Engineer: How does a nanobody cover a patch of greasy side chains while satisfying the acids and histidines beside them? That is the problem at this site on the ribosomal silencing factor RsfS, from the Terrabacteria group.

The target is: MTSREKALAIARAAEAKKAADVVILDMEGLTLIADYFVICHGQNPIHVRAIADGVEEDLAEQGQMPSHREGYDAARWVLLDFDDVVLHVFLAAEREYYALERLWGDARRLELESLPGS

The starting nanobody is: EVQLVESGGGLVQPGGSLTLSCAASGFSLIFAGMAWYRQAPGKKRELVAGINAFGITNYMDSVKGRFTISRDNAKNSVYLQMNSLRAEDTAVYYCATMKYSGLHLVDNEDDYDLWGQGTLVTVSS

The two are predicted to dock like this:
Amino acid sequence: MTSREKALAIARAAEAKKAADVVILDMEGLTLIADYFVICHGQNPIHVRAIADGVEEDLAEQGQMPSHREGYDAARWVLLDFDDVVLHVFLAAEREYYALERLWGDARRLELESLPGS
Amino acid sequence: EVQLVESGGGLVQPGGSLTLSCAASGFSLIFAGMAWYRQAPGKKRELVAGINAFGITNYMDSVKGRFTISRDNAKNSVYLQMNSLRAEDTAVYYCATMKYSGLHLVDNEDDYDLWGQGTLVTVSS
């Protein structure tokens, strides 16, 4: 599975749990952290946790396990580190406050609708 | 062999500038939370600035607008740019890390698992 394919799989798994405003940032050449960030938000802490759980379960069925998880209990900013792709699940207010997308505004966006579905 | 090494301290006049560097060896800073602390004689050690793995920063109020924390993961290093220095900034400056704690922006020094030896900054005319 390529990094791009993994990022799309993570984004689609988040959408399946009704994550809002799912965005994929192409981080190649901008950071050593990962090739892609997937960023989305949930409506409340229960929903944020459900998104994170759903992505983790879906990727586990594909043999992809996160190497690190952070922020799950507070569910204001949950991180799932899939090595070359990092998922960020925010509460809406925290997404706006931290403005991670603006901080990394030079990153290209990969659109889910611009790729053929499989 | 795992260590943080600070450099760049020295004597500077009020209004001057210094750049502190903190180099990590024996481990990677990529998912680390990083901070600069300082301790003046007879005072408690205090957080100066912090930066998480994703570039989100915080600063103590008295240094906002004068100090800038930054990281360069390719050089495995963290920096503190100190401008408009004042006598009250005189202290030993320490860098500290929480290895693999990427969201961490805290002022609880017990959460940091590795500390440098410190570098002295003296602001005096």
């Amino acid at each position: 599975m390529t990094s791009r394919e993994k990022a799309l799989a993570i984004a689609r798994a988040a959408e399946a749990k009704k994550a809002a405003d799912v965005v994929i940032l192409d981080m190649e050449g901008l950071t050593l952290i990962a090739d892609y960030f997937v960023i989305c938000h949930g409506q409340n802490p229960i929903h944020v946790r459900a998104i994170a759980d759903g992505v983790e379960e879906d990727l586990a069925e594909q043999g992809q396990m996160p190497s690190h998880r952070e922020g799950y209990d507070a569910a204001r900013w949950v991180l799932l580190d899939f090595d070359d792709v990092v998922l960020h699940v925010f509460l809406a207010a925290e997404r706006e406050y931290y403005a991670l997308e603006r901080l990394w505004g030079d990153a290209r966006r990969l659109e889910l609708e611009s790729l053929p579905g499989s | 062999e795992v260590q943080l090494v600070e450099s760049g301290g020295g004597l500077v006049q009020p209004g001057g500038s210094l750049t502190l560097s903190c180099a990590a060896s024996g481990f990677s800073l990529i998912f680390a939370g990083m901070a600069w602390y300082r301790q003046a004689p007879g005072k408690k050690r205090e957080l100066v600035a912090g930066i998480n793995a994703f570039g989100i920063t915080n600063y103590m109020d008295s240094v906002k607008g004068r100090f800038t924390i930054s990281r360069d993961n390719a050089k495995n290093s963290v920096y503190l740019q100190m401008n408009s220095l004042r006598a009250e900034d005189t202290a030993v400056y320490y860098c500290a890390t929480m290895k693999y704690s990427g969201l961490h922006l805290v002022d609880n020094e017990d959460d940091y698992d590795l500390w440098g030896q410190g570098t002295l900054v003296t602001v005096s005319s």

Analyst: All structures and binding effects here are predictions, not experimental measurements. Numbering runs sequentially along each chain. Binder F54 in CDR2 sits among target I33, F37, W77, L79, V86 and H88, mostly strand residues, and makes a backbone hydrogen bond to target W104. In CDR1, I30 rests on target loop residues L32 and I33.

Engineer: What does N52V/L103N do to the binder?

Analyst: N52 in CDR2 grazes target W77, while L103 in CDR3 lies against target E70, W77 and L79. Predicted binding is reduced, so the start remains the parent, our best design so far. The mutant has no reliable pose. Making the leucine polar may cost hydrophobic contact, but either mutation could be responsible.

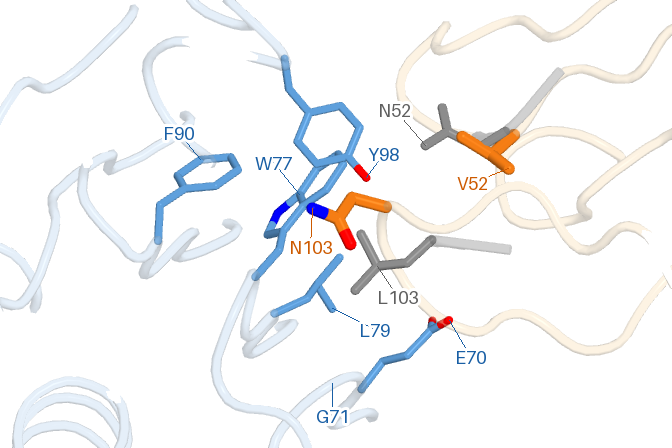
N52V/L103N overlaid on the parent's pose, with old side chains gray, new ones orange, and target residues including E70, W77 and L79 blue. Only one of the repeated predictions is pictured each time, with dashes for its possible hydrogen bonds; the text goes by what most predictions agree on, which may be fewer bonds.

Engineer: And L103M alone?

Analyst: This replaces the same leucine over target E70, W77 and L79, and computed binding goes down. No dependable pose emerges. Methionine is also hydrophobic, so leucine's branched, less flexible shape probably matters.

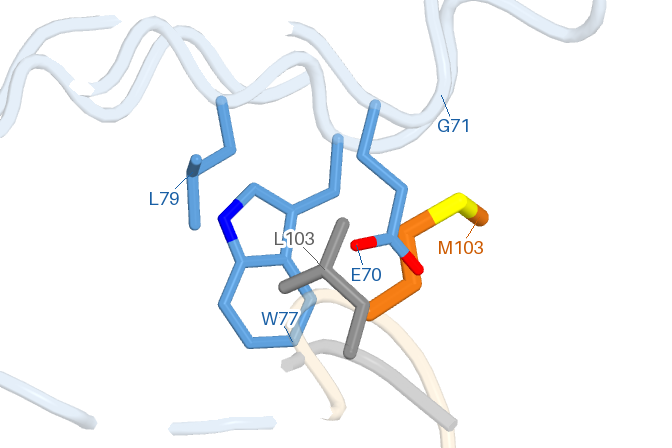
L103M beside target E70, W77 and L79.

Engineer: What about F54Y?

Analyst: It adds a hydroxyl to the ring nestled against target F37, V86 and their neighbors. The predicted loss is large, and the mutant cannot be placed with confidence. This mostly nonpolar pocket may lack room or a hydrogen-bond partner for the hydroxyl.

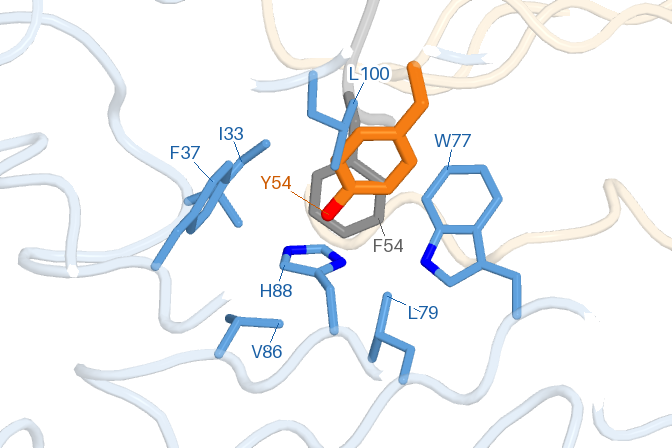
F54Y among target F37, W77, V86 and H88.

Engineer: How does F54E/Y100G fare?

Analyst: F54 occupies that pocket, and Y100 in CDR3 brushes target H68. The pair is predicted to be very harmful, leaving no credible pose. Putting a charge among hydrophobic residues is the likely cost, although the mutations are not separated.

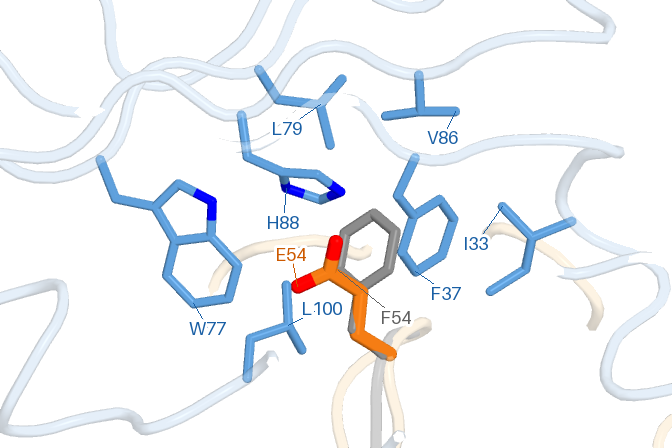
F54E overlaid on the parent's pose, near target F37, W77 and V86.

Engineer: What happens with G102Y?

Analyst: G102 in CDR3 has only a glancing contact with target E70. The mutation is predicted to boost binding, and this mutant becomes the parent. Y102 lies against target H68, L79 and D81, hydrogen-bonds to D81 and makes a backbone hydrogen bond to E70. Binder F31 loses its contact with target D81. Tyrosine plausibly suits this mixed surface because its ring covers nonpolar atoms while its hydroxyl can pair with an acid.

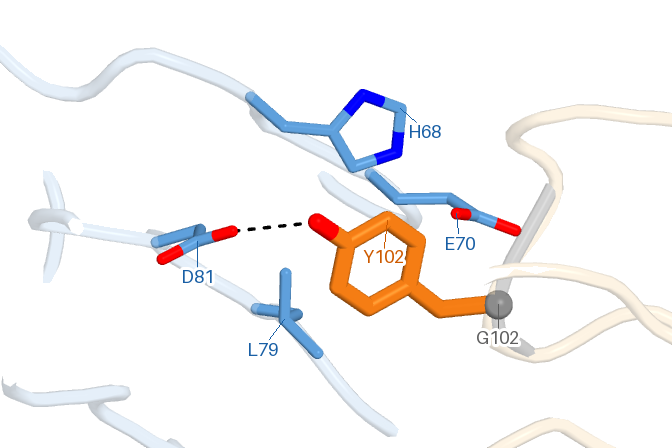
G102Y with target H68, E70, L79 and D81.

Engineer: On that parent, what about F54W/H104Q?

Analyst: F54 holds the pocket, while H104 in CDR3 skims target E70. Computed binding goes down sharply. There is no trustworthy pose to inspect, but tryptophan may be too bulky for the pocket, and H104Q could contribute.

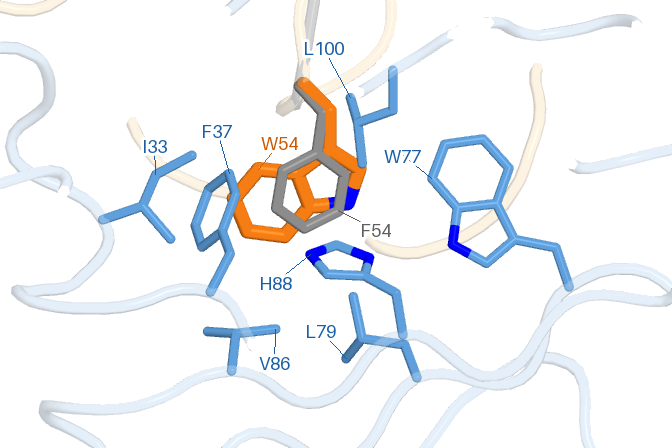
F54W overlaid on the parent's pose, among target F37, W77, L79 and H88.

Engineer: And A53Y/Y100S?

Analyst: A53 in CDR2 lightly touches target I33, as Y100 does target H68 and E70. Predicted binding is greatly reduced, and the placement is uncertain. A large ring next to binder F54 might obstruct its seating, though the serine's share is unknown.

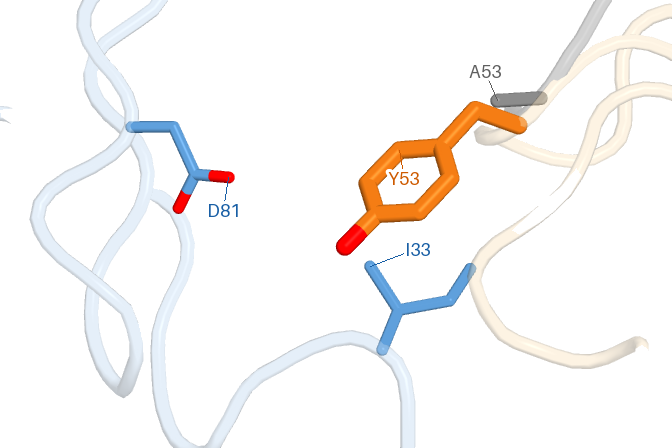
A53Y near target I33 and D81.

Engineer: What does F31H/Y100G do?

Analyst: F31 in CDR1 leans on target I33, and Y100 brushes target H68 and E70. Computed binding goes up, so both mutations join G102Y in the parent. H31 just reaches target D81, and G100 keeps faint contact with target H68 and E70. These contacts do not explain the gain, and neither mutation can be credited alone.

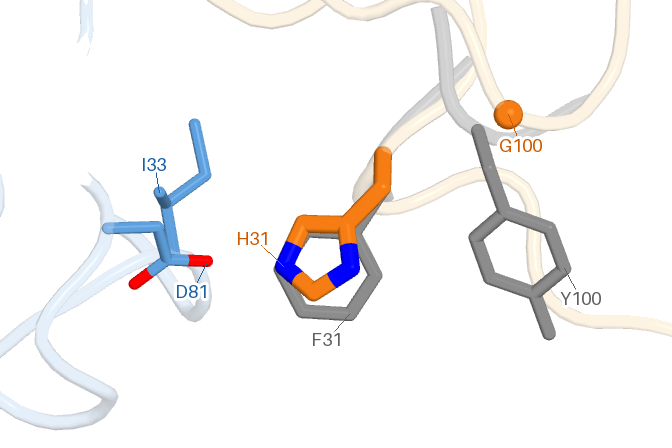
F31H/Y100G with target I33 and D81.

Engineer: How about F54Q/L103Y?

Analyst: F54 fills the pocket, and binder L103 covers target E70, W77 and L79, now with a backbone hydrogen bond to E70. This is a large predicted loss, without a convincing pose. Glutamine gives up aromatic packing and tyrosine may crowd the leucine's place, so both could hurt.

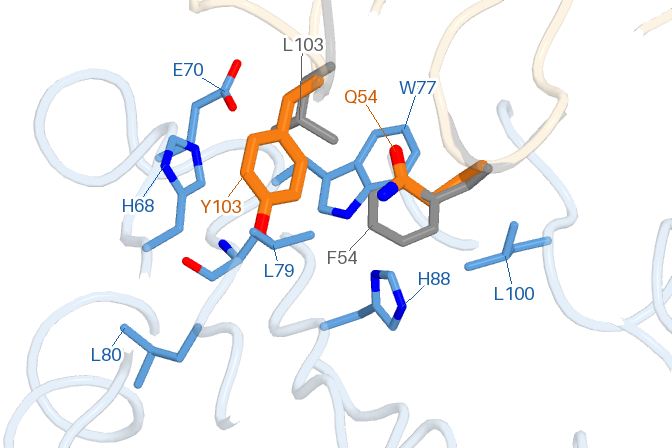
F54Q/L103Y overlaid on the parent's pose, near target E70, W77, L79 and H88.

Engineer: What about I56Y?

Analyst: I56 in CDR2 nestles against target W77 and the helical residues Y98 and L100. The mutation is predicted to diminish binding. Y56 keeps target Y98 and gains a hydrogen bond to target Y97, but loses W77 and L100. The new bond apparently cannot repay the lost packing.

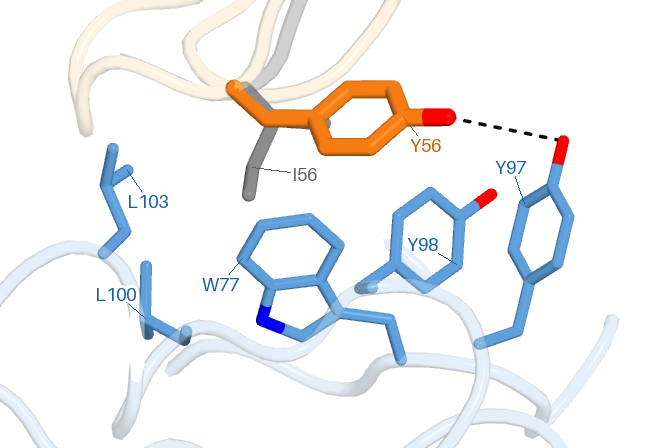
I56Y beside target W77, Y97, Y98 and L100.

Engineer: And N52D/I56L?

Analyst: N52 grazes target W77, and I56 contacts target W77, Y98 and L100. Together the mutations are predicted to be very harmful, and no reliable pose results. Both look conservative, but a new charge beside the target's tryptophan or a shifted branch point could spoil the fit.

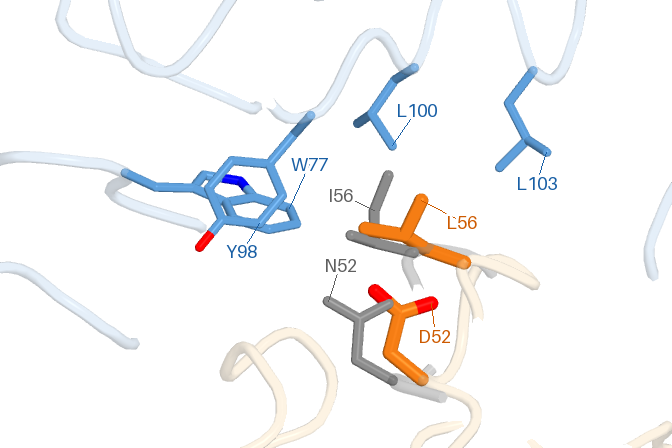
N52D/I56L near target W77, Y98 and L100.

Engineer: What comes of F54W/Y102F?

Analyst: F54 sits in the pocket, while Y102 contacts target H68, E70, L79 and D81. Predicted binding is much reduced, with the pose unresolved. Both mutants containing F54W fare badly, which casts suspicion on the larger ring, but removing tyrosine's hydroxyl may add to the cost.

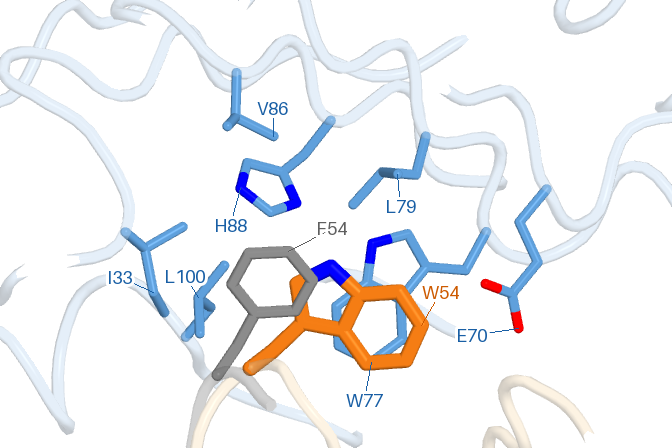
F54W overlaid on the parent's pose, near target I33, W77, V86 and H88.

Engineer: And Y102F/L103K?

Analyst: Y102 hydrogen-bonds to target D81, and its neighbor L103 spans target E70, W77 and L79. Computed binding goes down steeply. F102 retains target L79 and the backbone bond to E70 but loses H68 and D81, while K103 makes no lasting contact. Lysine seems poorly suited to this hydrophobic spot despite the nearby acid, though the missing hydroxyl could also matter.

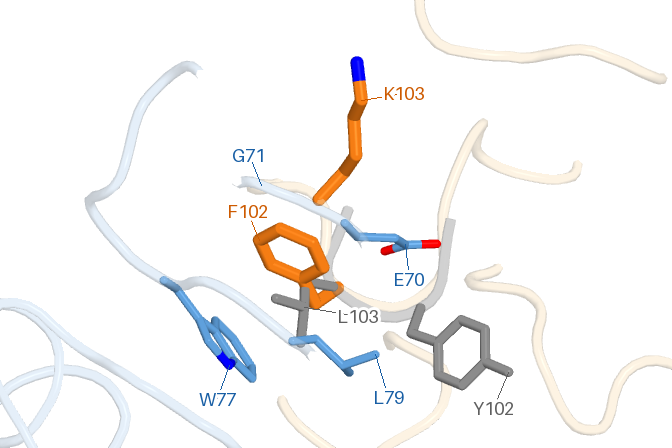
Y102F/L103K with the parent overlaid on the mutant's pose, beside target E70, W77 and L79.

Engineer: How does N52V/S101Q do?

Analyst: N52 lightly touches target W77, and S101 in CDR3 hydrogen-bonds to target E70. The pair is predicted to diminish binding greatly and gives no dependable pose. Glutamine may be too long to reproduce serine's bond, but N52V also appears in another losing mutant.

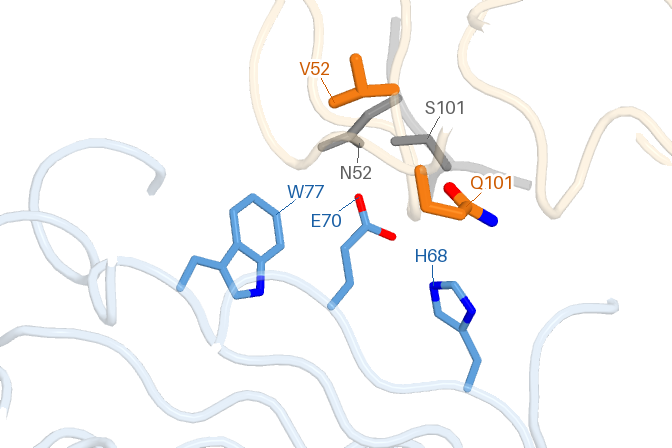
N52V/S101Q overlaid on the parent's pose, near target H68, E70 and W77.

Engineer: What about Y102L?

Analyst: The tyrosine lies on target H68, L79 and D81, with hydrogen bonds to D81 and E70. Replacing it is predicted to be harmful. L102 keeps only target L79 and the backbone bond to E70, suggesting that tyrosine's reach to H68 and D81 gives it the advantage.

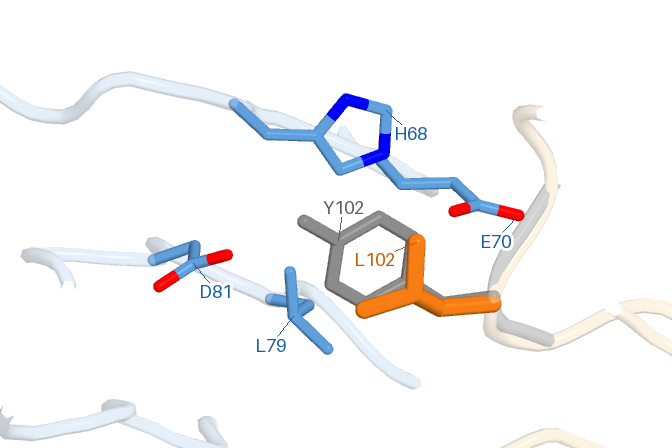
Y102L with target H68, E70, L79 and D81.

Engineer: Which design comes out best overall?

Analyst: The one carrying F31H/Y100G/G102Y. Its predicted binding is greatly improved over the start, and its interface is modelled with moderate confidence.

Its sequence is: EVQLVESGGGLVQPGGSLTLSCAASGFSLIHAGMAWYRQAPGKKRELVAGINAFGITNYMDSVKGRFTISRDNAKNSVYLQMNSLRAEDTAVYYCATMKGSYLHLVDNEDDYDLWGQGTLVTVSS

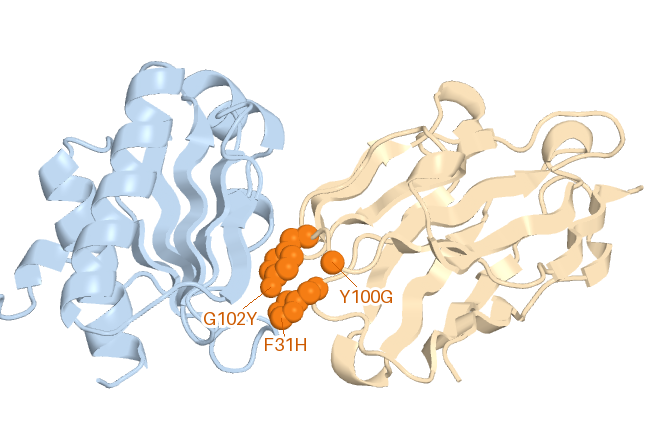
The final complex, with the target pale blue, the binder pale orange, and the side chains changed by F31H/Y100G/G102Y as orange spheres.

Engineer: So what does this target want from a binder?

Analyst: The predictions favor a closely fitted hydrophobic center. On the binder, that means phenylalanine at 54 in the pocket, isoleucine at 56 against target W77, Y98 and L100, and leucine at 103 over target W77 and L79. Binder I30 covers the target's L32 and I33, although no mutant probes it. At the polar edge, they favor tyrosine at binder 102 reaching target D81, while binder S101 and backbone bonds from 102 and 103 engage target E70. Histidine at binder 31 and glycine at 100 are supported only as a pair.

They argue against enlarging binder F54 or making it polar, swapping the branched side chains at 56 and 103, and giving 102 a purely hydrophobic side chain. Where those warnings rest on double mutants, the cost of each mutation remains uncertain.